# Changing a minibinder against a polysaccharide deacetylase

The target was a polysaccharide deacetylase from Alphaproteobacteria.

Target sequence: MSDWAALERELDRWEEAGQPATLWWRDDDAAARTAALDRLLDLAERHGLPLALAVIPQAAEAAPADGLANGLAGRPADVRVLQHGFAHRNNAGPDAKKCELVARALRPEIAGELRQGQALLAALCGERLVPALVPPWNRIDADLVAALPALGFTGLSTYKARRLAEPVAGLRQVNCHVDIMQWRPQRRFLGTAAVLQLLVEHLEARRTGAADPTEATGLLTHHAVHDAEAWRFLEELLPRLAGHPASRFPPPDTLFAAPSGRVPASSPQSVSGAA

Starting minibinder: MSSDSRFIGDNSPADRAYYLRFLRRMLREGNADPEVILSIALSAFGDADDDWDEFEDFFEELFS

All structures and all shifts in binding described here came from computation, not experiment.

## Candidate 1: I8→Q and E35→M

With I8→Q and E35→M, the binder underperformed the starting design in silico. That design remained the incumbent, the best so far and the basis for the next candidate.

Binder loop residue I8 had made a backbone-to-backbone hydrogen bond with target I140 and rested against target V145, while E35 in helix 2 lay on target P185. The candidate could not be placed with confidence. Polar glutamine may have suited the hydrophobic site poorly, but the effects of the two changes could not be separated.

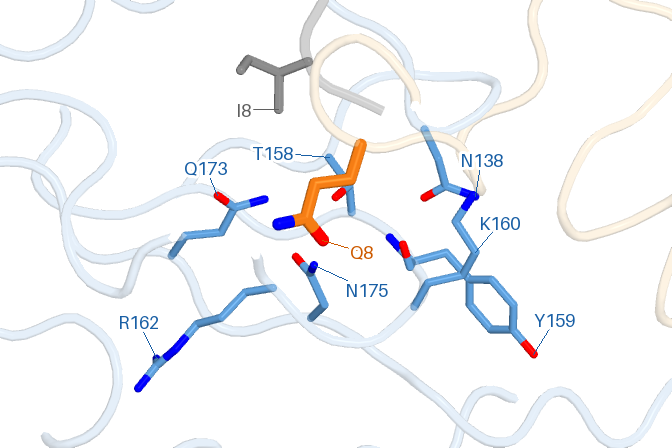
I8→Q laid onto the earlier design's pose near target N138, T158, Y159 and K160, with the old side chain gray, the new one orange and target residues blue. Dashes in these pictures mark polar contacts in a single prediction; a bond that most other predictions lack is treated as absent in the text.

## Candidate 2: G9→S and Y18→G

Together, G9→S and Y18→G were predicted to weaken binding, and both were dropped.

The binder's loop glycine had only grazed target N138 and K160, and Y18 in helix 1 had brushed target E201, A205 and A210. No reliable pose emerged, so contacts offered little explanation. Glycine allows unusual loop conformations but tends to destabilize helices, so either change could have disturbed the binder's shape.

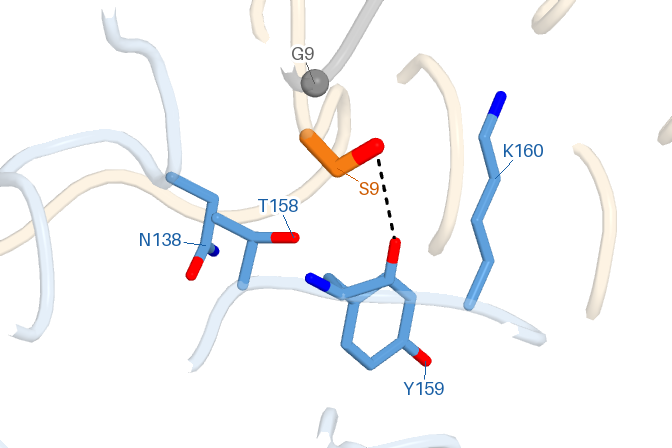
G9→S beside target N138, T158, Y159 and K160.

## Candidate 3: W52→E

The change W52→E outperformed the incumbent in silico by a wide margin and was carried forward.

In the binder's helix 3, tryptophan had found no stable partner on the target. Glutamate formed a salt bridge with target loop residue R184, which lost its contact with binder L42. Elsewhere, binder I8 reached target A142, D15 settled against target K160, and Y18 hydrogen-bonded to the backbone of target H202. Putting a negative charge near an arginine plausibly helped, though so may these distant adjustments.

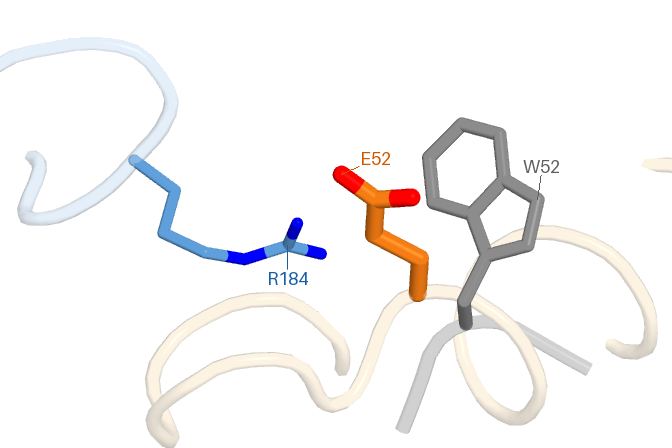
W52→E and target R184, with the old binder laid onto the new pose.

## Candidate 4: F22→W

F22→W left predicted binding essentially unchanged, so the incumbent stayed.

Both aromatic rings, projecting from the binder's helix 1, lay against Q197, L198 and E201 on a target helix. The larger ring apparently fitted without adding much. Other contacts shifted at no net cost: binder Y18, for example, exchanged its hydrogen bond to target H202 for one to E201.

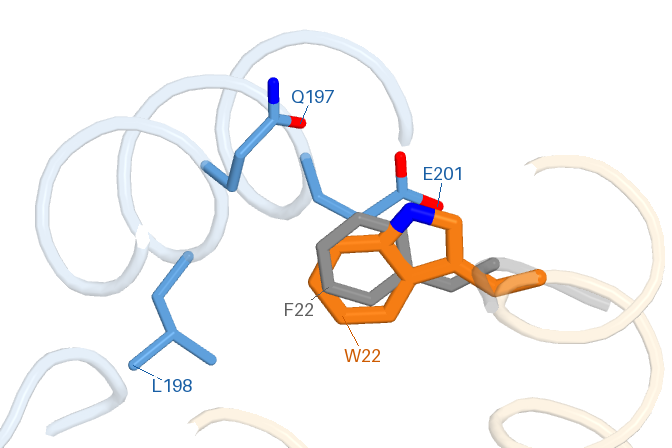
F22→W against target Q197, L198 and E201.

## Candidate 5: V36→T

The binder carrying V36→T underperformed in silico and was set aside.

Valine in helix 2 had sat against target A193 and A194. Threonine instead lay on target L190 and hydrogen-bonded to its backbone and to R188. Binder M26 lost contact with target Q197, and I40 with target A194, although binder S12 and D15 picked up target R163. The new polar contacts seemingly did not repay the loss of packing along the target helix.

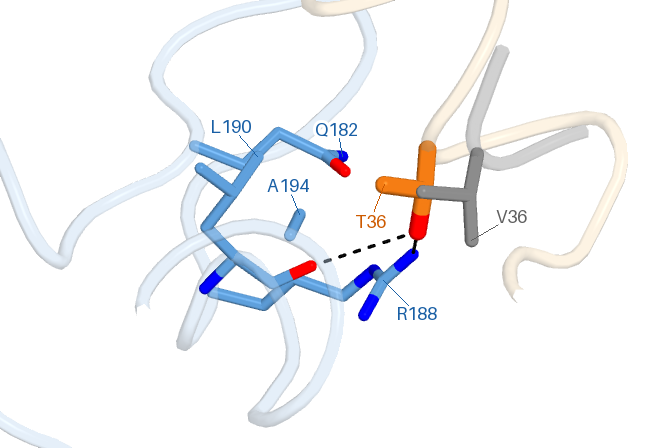
V36→T among target Q182, R188, L190 and A194, with the old binder laid onto the new pose.

## Candidate 6: S43→V

In silico, S43→V performed on a par with the incumbent and was not adopted.

Serine in the binder's helix 2 had touched target L190. Valine touched both L190 and L198, and binder S39 also came to rest on L190. A nonpolar side chain looked reasonable beside these leucines, but the extra contact brought no evident advantage.

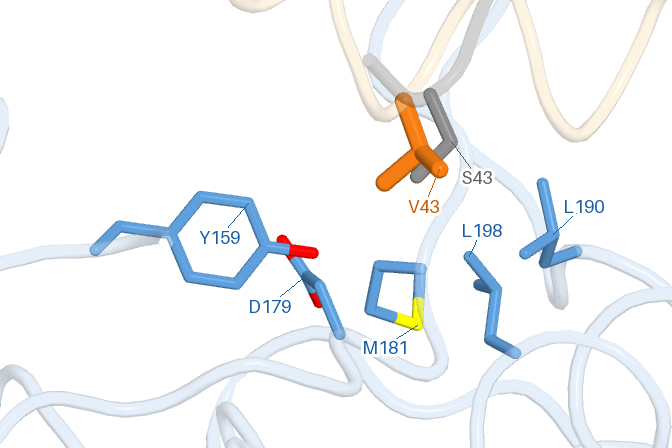
S43→V near target Y159, D179, M181, L190 and L198.

## Candidate 7: L42→A and D51→E

Combining L42→A with D51→E made no appreciable difference to predicted binding, and neither was kept.

Binder L42 in helix 2 had only skimmed target Q182, R184 and P185, and alanine made no lasting contact. In helix 3, glutamate preserved the aspartate's salt bridge with target K97 and added some packing against it. Trimming a marginal side chain while conserving a charge probably left the important interactions intact.

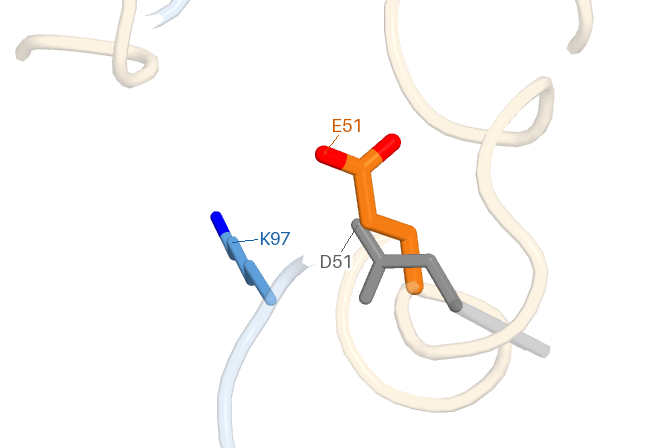
D51→E beside target K97.

## Candidate 8: D10→W

D10→W was predicted to weaken binding severely and was discarded.

The binder's loop aspartate had formed a salt bridge with target R139. With tryptophan there, the complex had no dependable pose. Removing the negative charge, adding a bulky ring, or both could have unseated this loop from a positively charged part of the target.

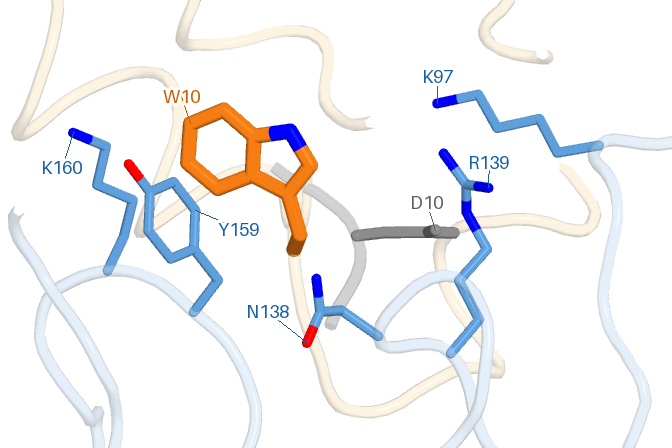
D10→W near target K97, N138, R139, Y159 and K160.

## Candidate 9: F7→K and F22→H

The pair F7→K and F22→H underperformed in silico, leaving the incumbent in place.

Binder loop residue F7 had nestled against target C99, R139, I140 and D141, whereas lysine made only glancing contact with I140, D141 and A142. In helix 1, histidine retained the contact with target E201 but lost Q197 and L198. Each change replaced a hydrophobic ring with a more polar group and reduced packing, so either or both may have been responsible.

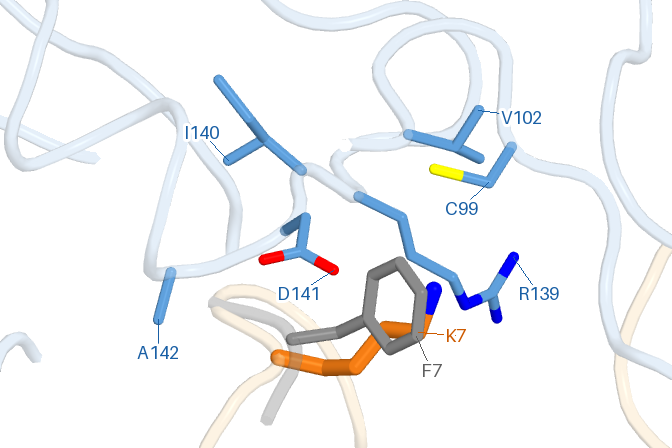
F7→K near target C99, V102, R139, I140, D141 and A142.

## Candidate 10: I8→S and Y18→K

A large weakening of binding was predicted for I8→S with Y18→K, and both were rejected.

Binder I8 had fitted against target I140, A142 and V145, alongside its backbone hydrogen bond to I140. Binder Y18 had lain on target E201 and hydrogen-bonded to the H202 backbone. The candidate's placement was too uncertain to assign new contacts. As in candidate 1, a polar residue at position 8 accompanied a setback, suggesting a need for hydrophobic bulk, but the loss of tyrosine could also have mattered.

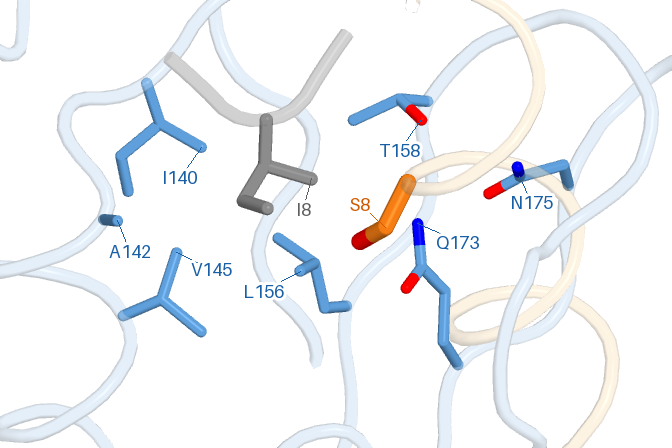
I8→S laid onto the earlier design's pose near target I140, A142, V145, L156 and T158.

## Candidate 11: A44→Q

On its own, A44→Q sharply underperformed the incumbent in silico and went no further.

Alanine in the binder's helix 2 had hydrogen-bonded through its backbone to target K160. Glutamine kept that bond and reached target L198. However, binder R6 moved away from target R104, a like charge, and lost its salt bridge with target D141, while Y18 lost its bond to target H202. The longer side chain may have crowded the site and shifted the binder.

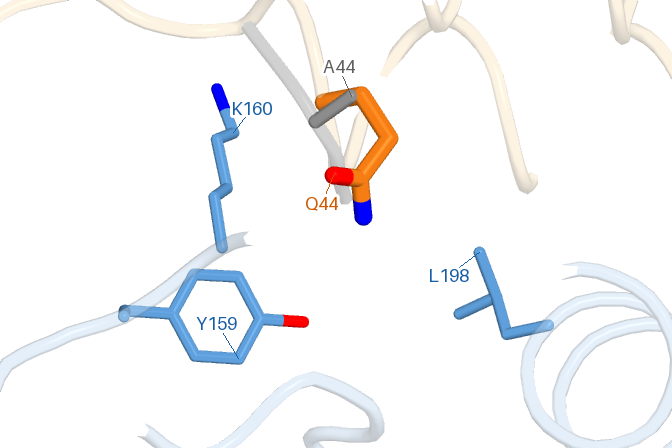
A44→Q among target Y159, K160 and L198.

## Candidate 12: F7→Y and A44→Y

Introducing F7→Y and A44→Y was predicted to weaken binding greatly, so the incumbent stood.

Tyrosine at binder position 7 kept the phenylalanine's target partners. Y44 behaved like Q44, holding the backbone bond to target K160 and touching L198. Binder D15 lost its contact with K160 and Y18 switched from target H202 to E201, while D10 gained a salt bridge with target K97. Given candidate 11, bulk at position 44 was the likelier cause, although this pair did not isolate it.

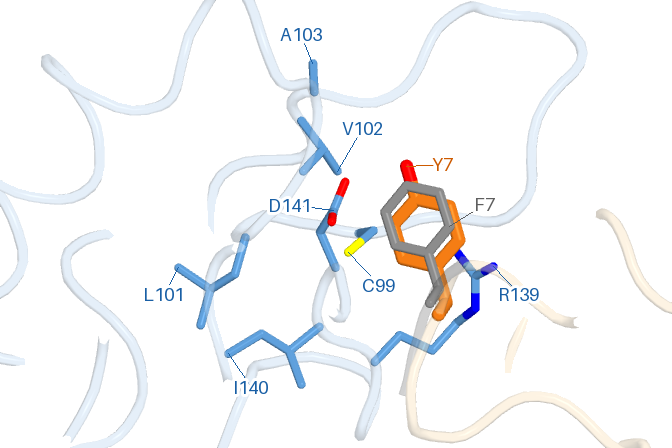
F7→Y near target C99, R139, I140 and D141.

## Candidate 13: D47→N and D49→E

D47→N and D49→E were together predicted to strengthen binding, and this candidate became the incumbent, with E52 retained.

Both positions lay in the loop after the binder's helix 2. Asparagine stayed against target W183, and glutamate kept the salt bridge with target K98, though with less packing. New hydrogen bonds joined binder S43 to target Y159 and binder D50 to the K98 backbone, and binder S39 met target L190. Removing a charge from this acidic loop or lengthening a side chain may have let it settle better. Neither change could be credited alone.

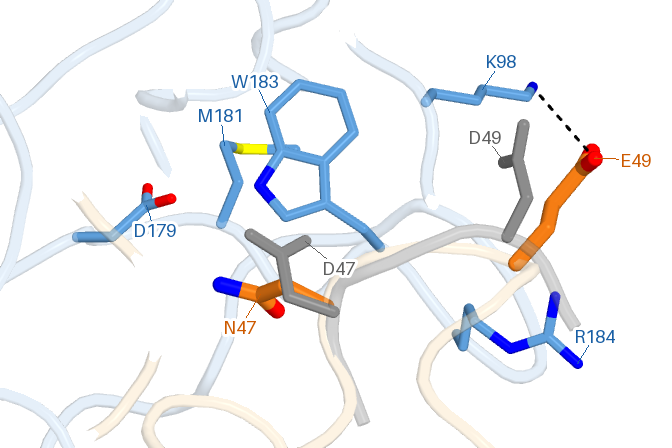
D47→N and D49→E with target K98, D179, M181, W183 and R184.

## Candidate 14: L42→R and E49→P

With L42→R and E49→P, the binder roughly matched the new incumbent in silico and did not replace it.

Arginine in helix 2 lay against target P185, which leucine had scarcely reached. Proline in the binder loop gave up the salt bridge with target K98 and touched R184, while binder N47 gained hydrogen bonds to the backbones of target M181 and W183. Either the new contacts offset the lost bridge, or that bridge contributed little.

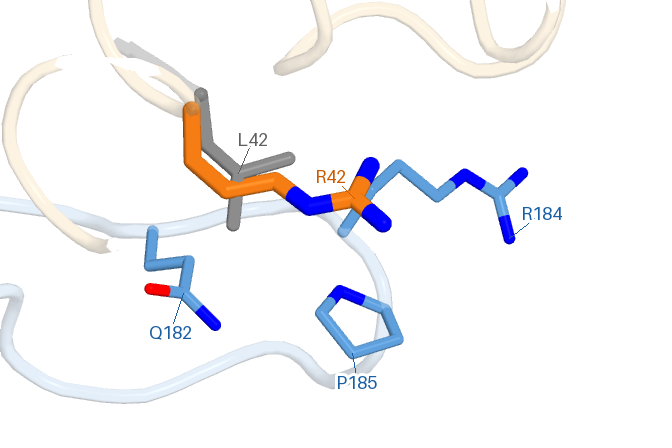
L42→R beside target Q182, R184 and P185.

## Candidate 15: A14→E

Predicted binding held steady with A14→E, which was not retained.

Alanine in the binder's helix 1 had no consistent contact with the target. Glutamate came just within reach of target R163 but formed no salt bridge. An opposite charge at the margin of the interface apparently offered little without a close pairing.

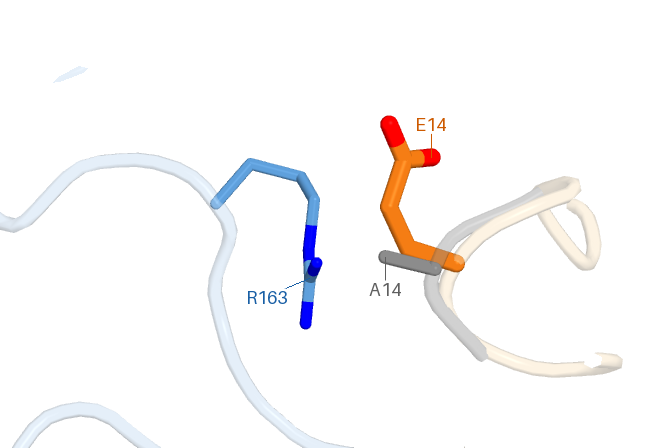
A14→E near target R163.

## Candidate 16: F7→Y and S43→N

The candidate bearing F7→Y and S43→N drew level with the incumbent in silico, and neither change was taken up.

Binder Y7 again rested on target C99, R139, I140 and D141. In helix 2, asparagine kept the serine's hydrogen bond to target Y159 and its contact with L190, and added a bond to the D179 backbone. Both changes appeared tolerable, which further implicated A44→Y in the outcome of candidate 12.

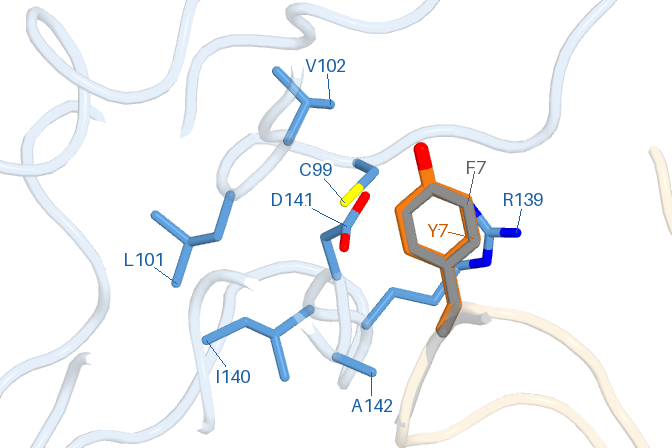
F7→Y among target C99, R139, I140, D141 and A142.

## Candidate 17: S43→N and A44→Q

Pairing S43→N with A44→Q underperformed heavily in silico, and the incumbent was kept.

These neighbors in the binder's helix 2 lost their hydrogen bonds to target Y159 and K160. N43 only brushed target D179, W183 and R184, and Q44 only brushed Y159 and K160. Binder I8, Y18 and S39 also lost contacts, despite new ones such as those from binder S12 and D15 to target R163. Since N43 had been tolerated in candidate 16 and Q44 alone had been costly, crowding at position 44 was the probable cause.

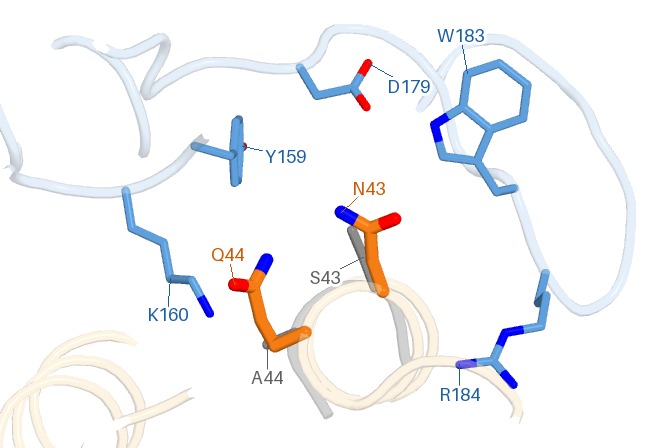
S43→N and A44→Q near target Y159, K160, D179, W183 and R184, with the old binder laid onto the new pose.

## The resulting design

Candidate 13 was the best overall. It carried W52→E, D47→N and D49→E, had a confidently modelled interface, and far outperformed the starting design in silico.

Final minibinder: MSSDSRFIGDNSPADRAYYLRFLRRMLREGNADPEVILSIALSAFGNAEDDEDEFEDFFEELFS

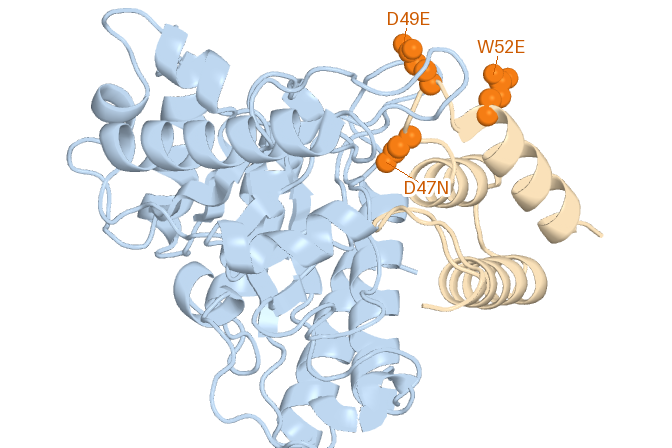
The whole final complex, with the target pale blue, the binder pale orange and the side chains that differ from the start as orange spheres.

## What this target wants from a binder

The predictions favored a binder loop lying along target R139 to A142, with an aromatic ring at position 7, a hydrophobic side chain at 8 and aspartate at 10 facing R139. The evidence for 7 and 8 came only from paired changes.

Against the target helix spanning A193 to H202, they favored nonpolar packing from a large aromatic residue at binder position 22 and valine at 36. Tyrosine at 18 also lay there, though it was never changed alone. Position 44, beside target K160, did best as alanine, while 14, 42 and 43 tolerated the changes tried.

Facing the target's basic loops, the favored binder was acidic: E49 paired with target K98, and D51 and E54 with K97, while neutral N47 lay on target W183. Glutamate at 52 gave the largest predicted gain, although its salt bridge to target R184 was not among the final model's steady contacts.

The predictions argued against bulk at binder position 44, tryptophan at 10, threonine at 36 and, less certainly, nonaromatic residues at 7 or polar ones at 8.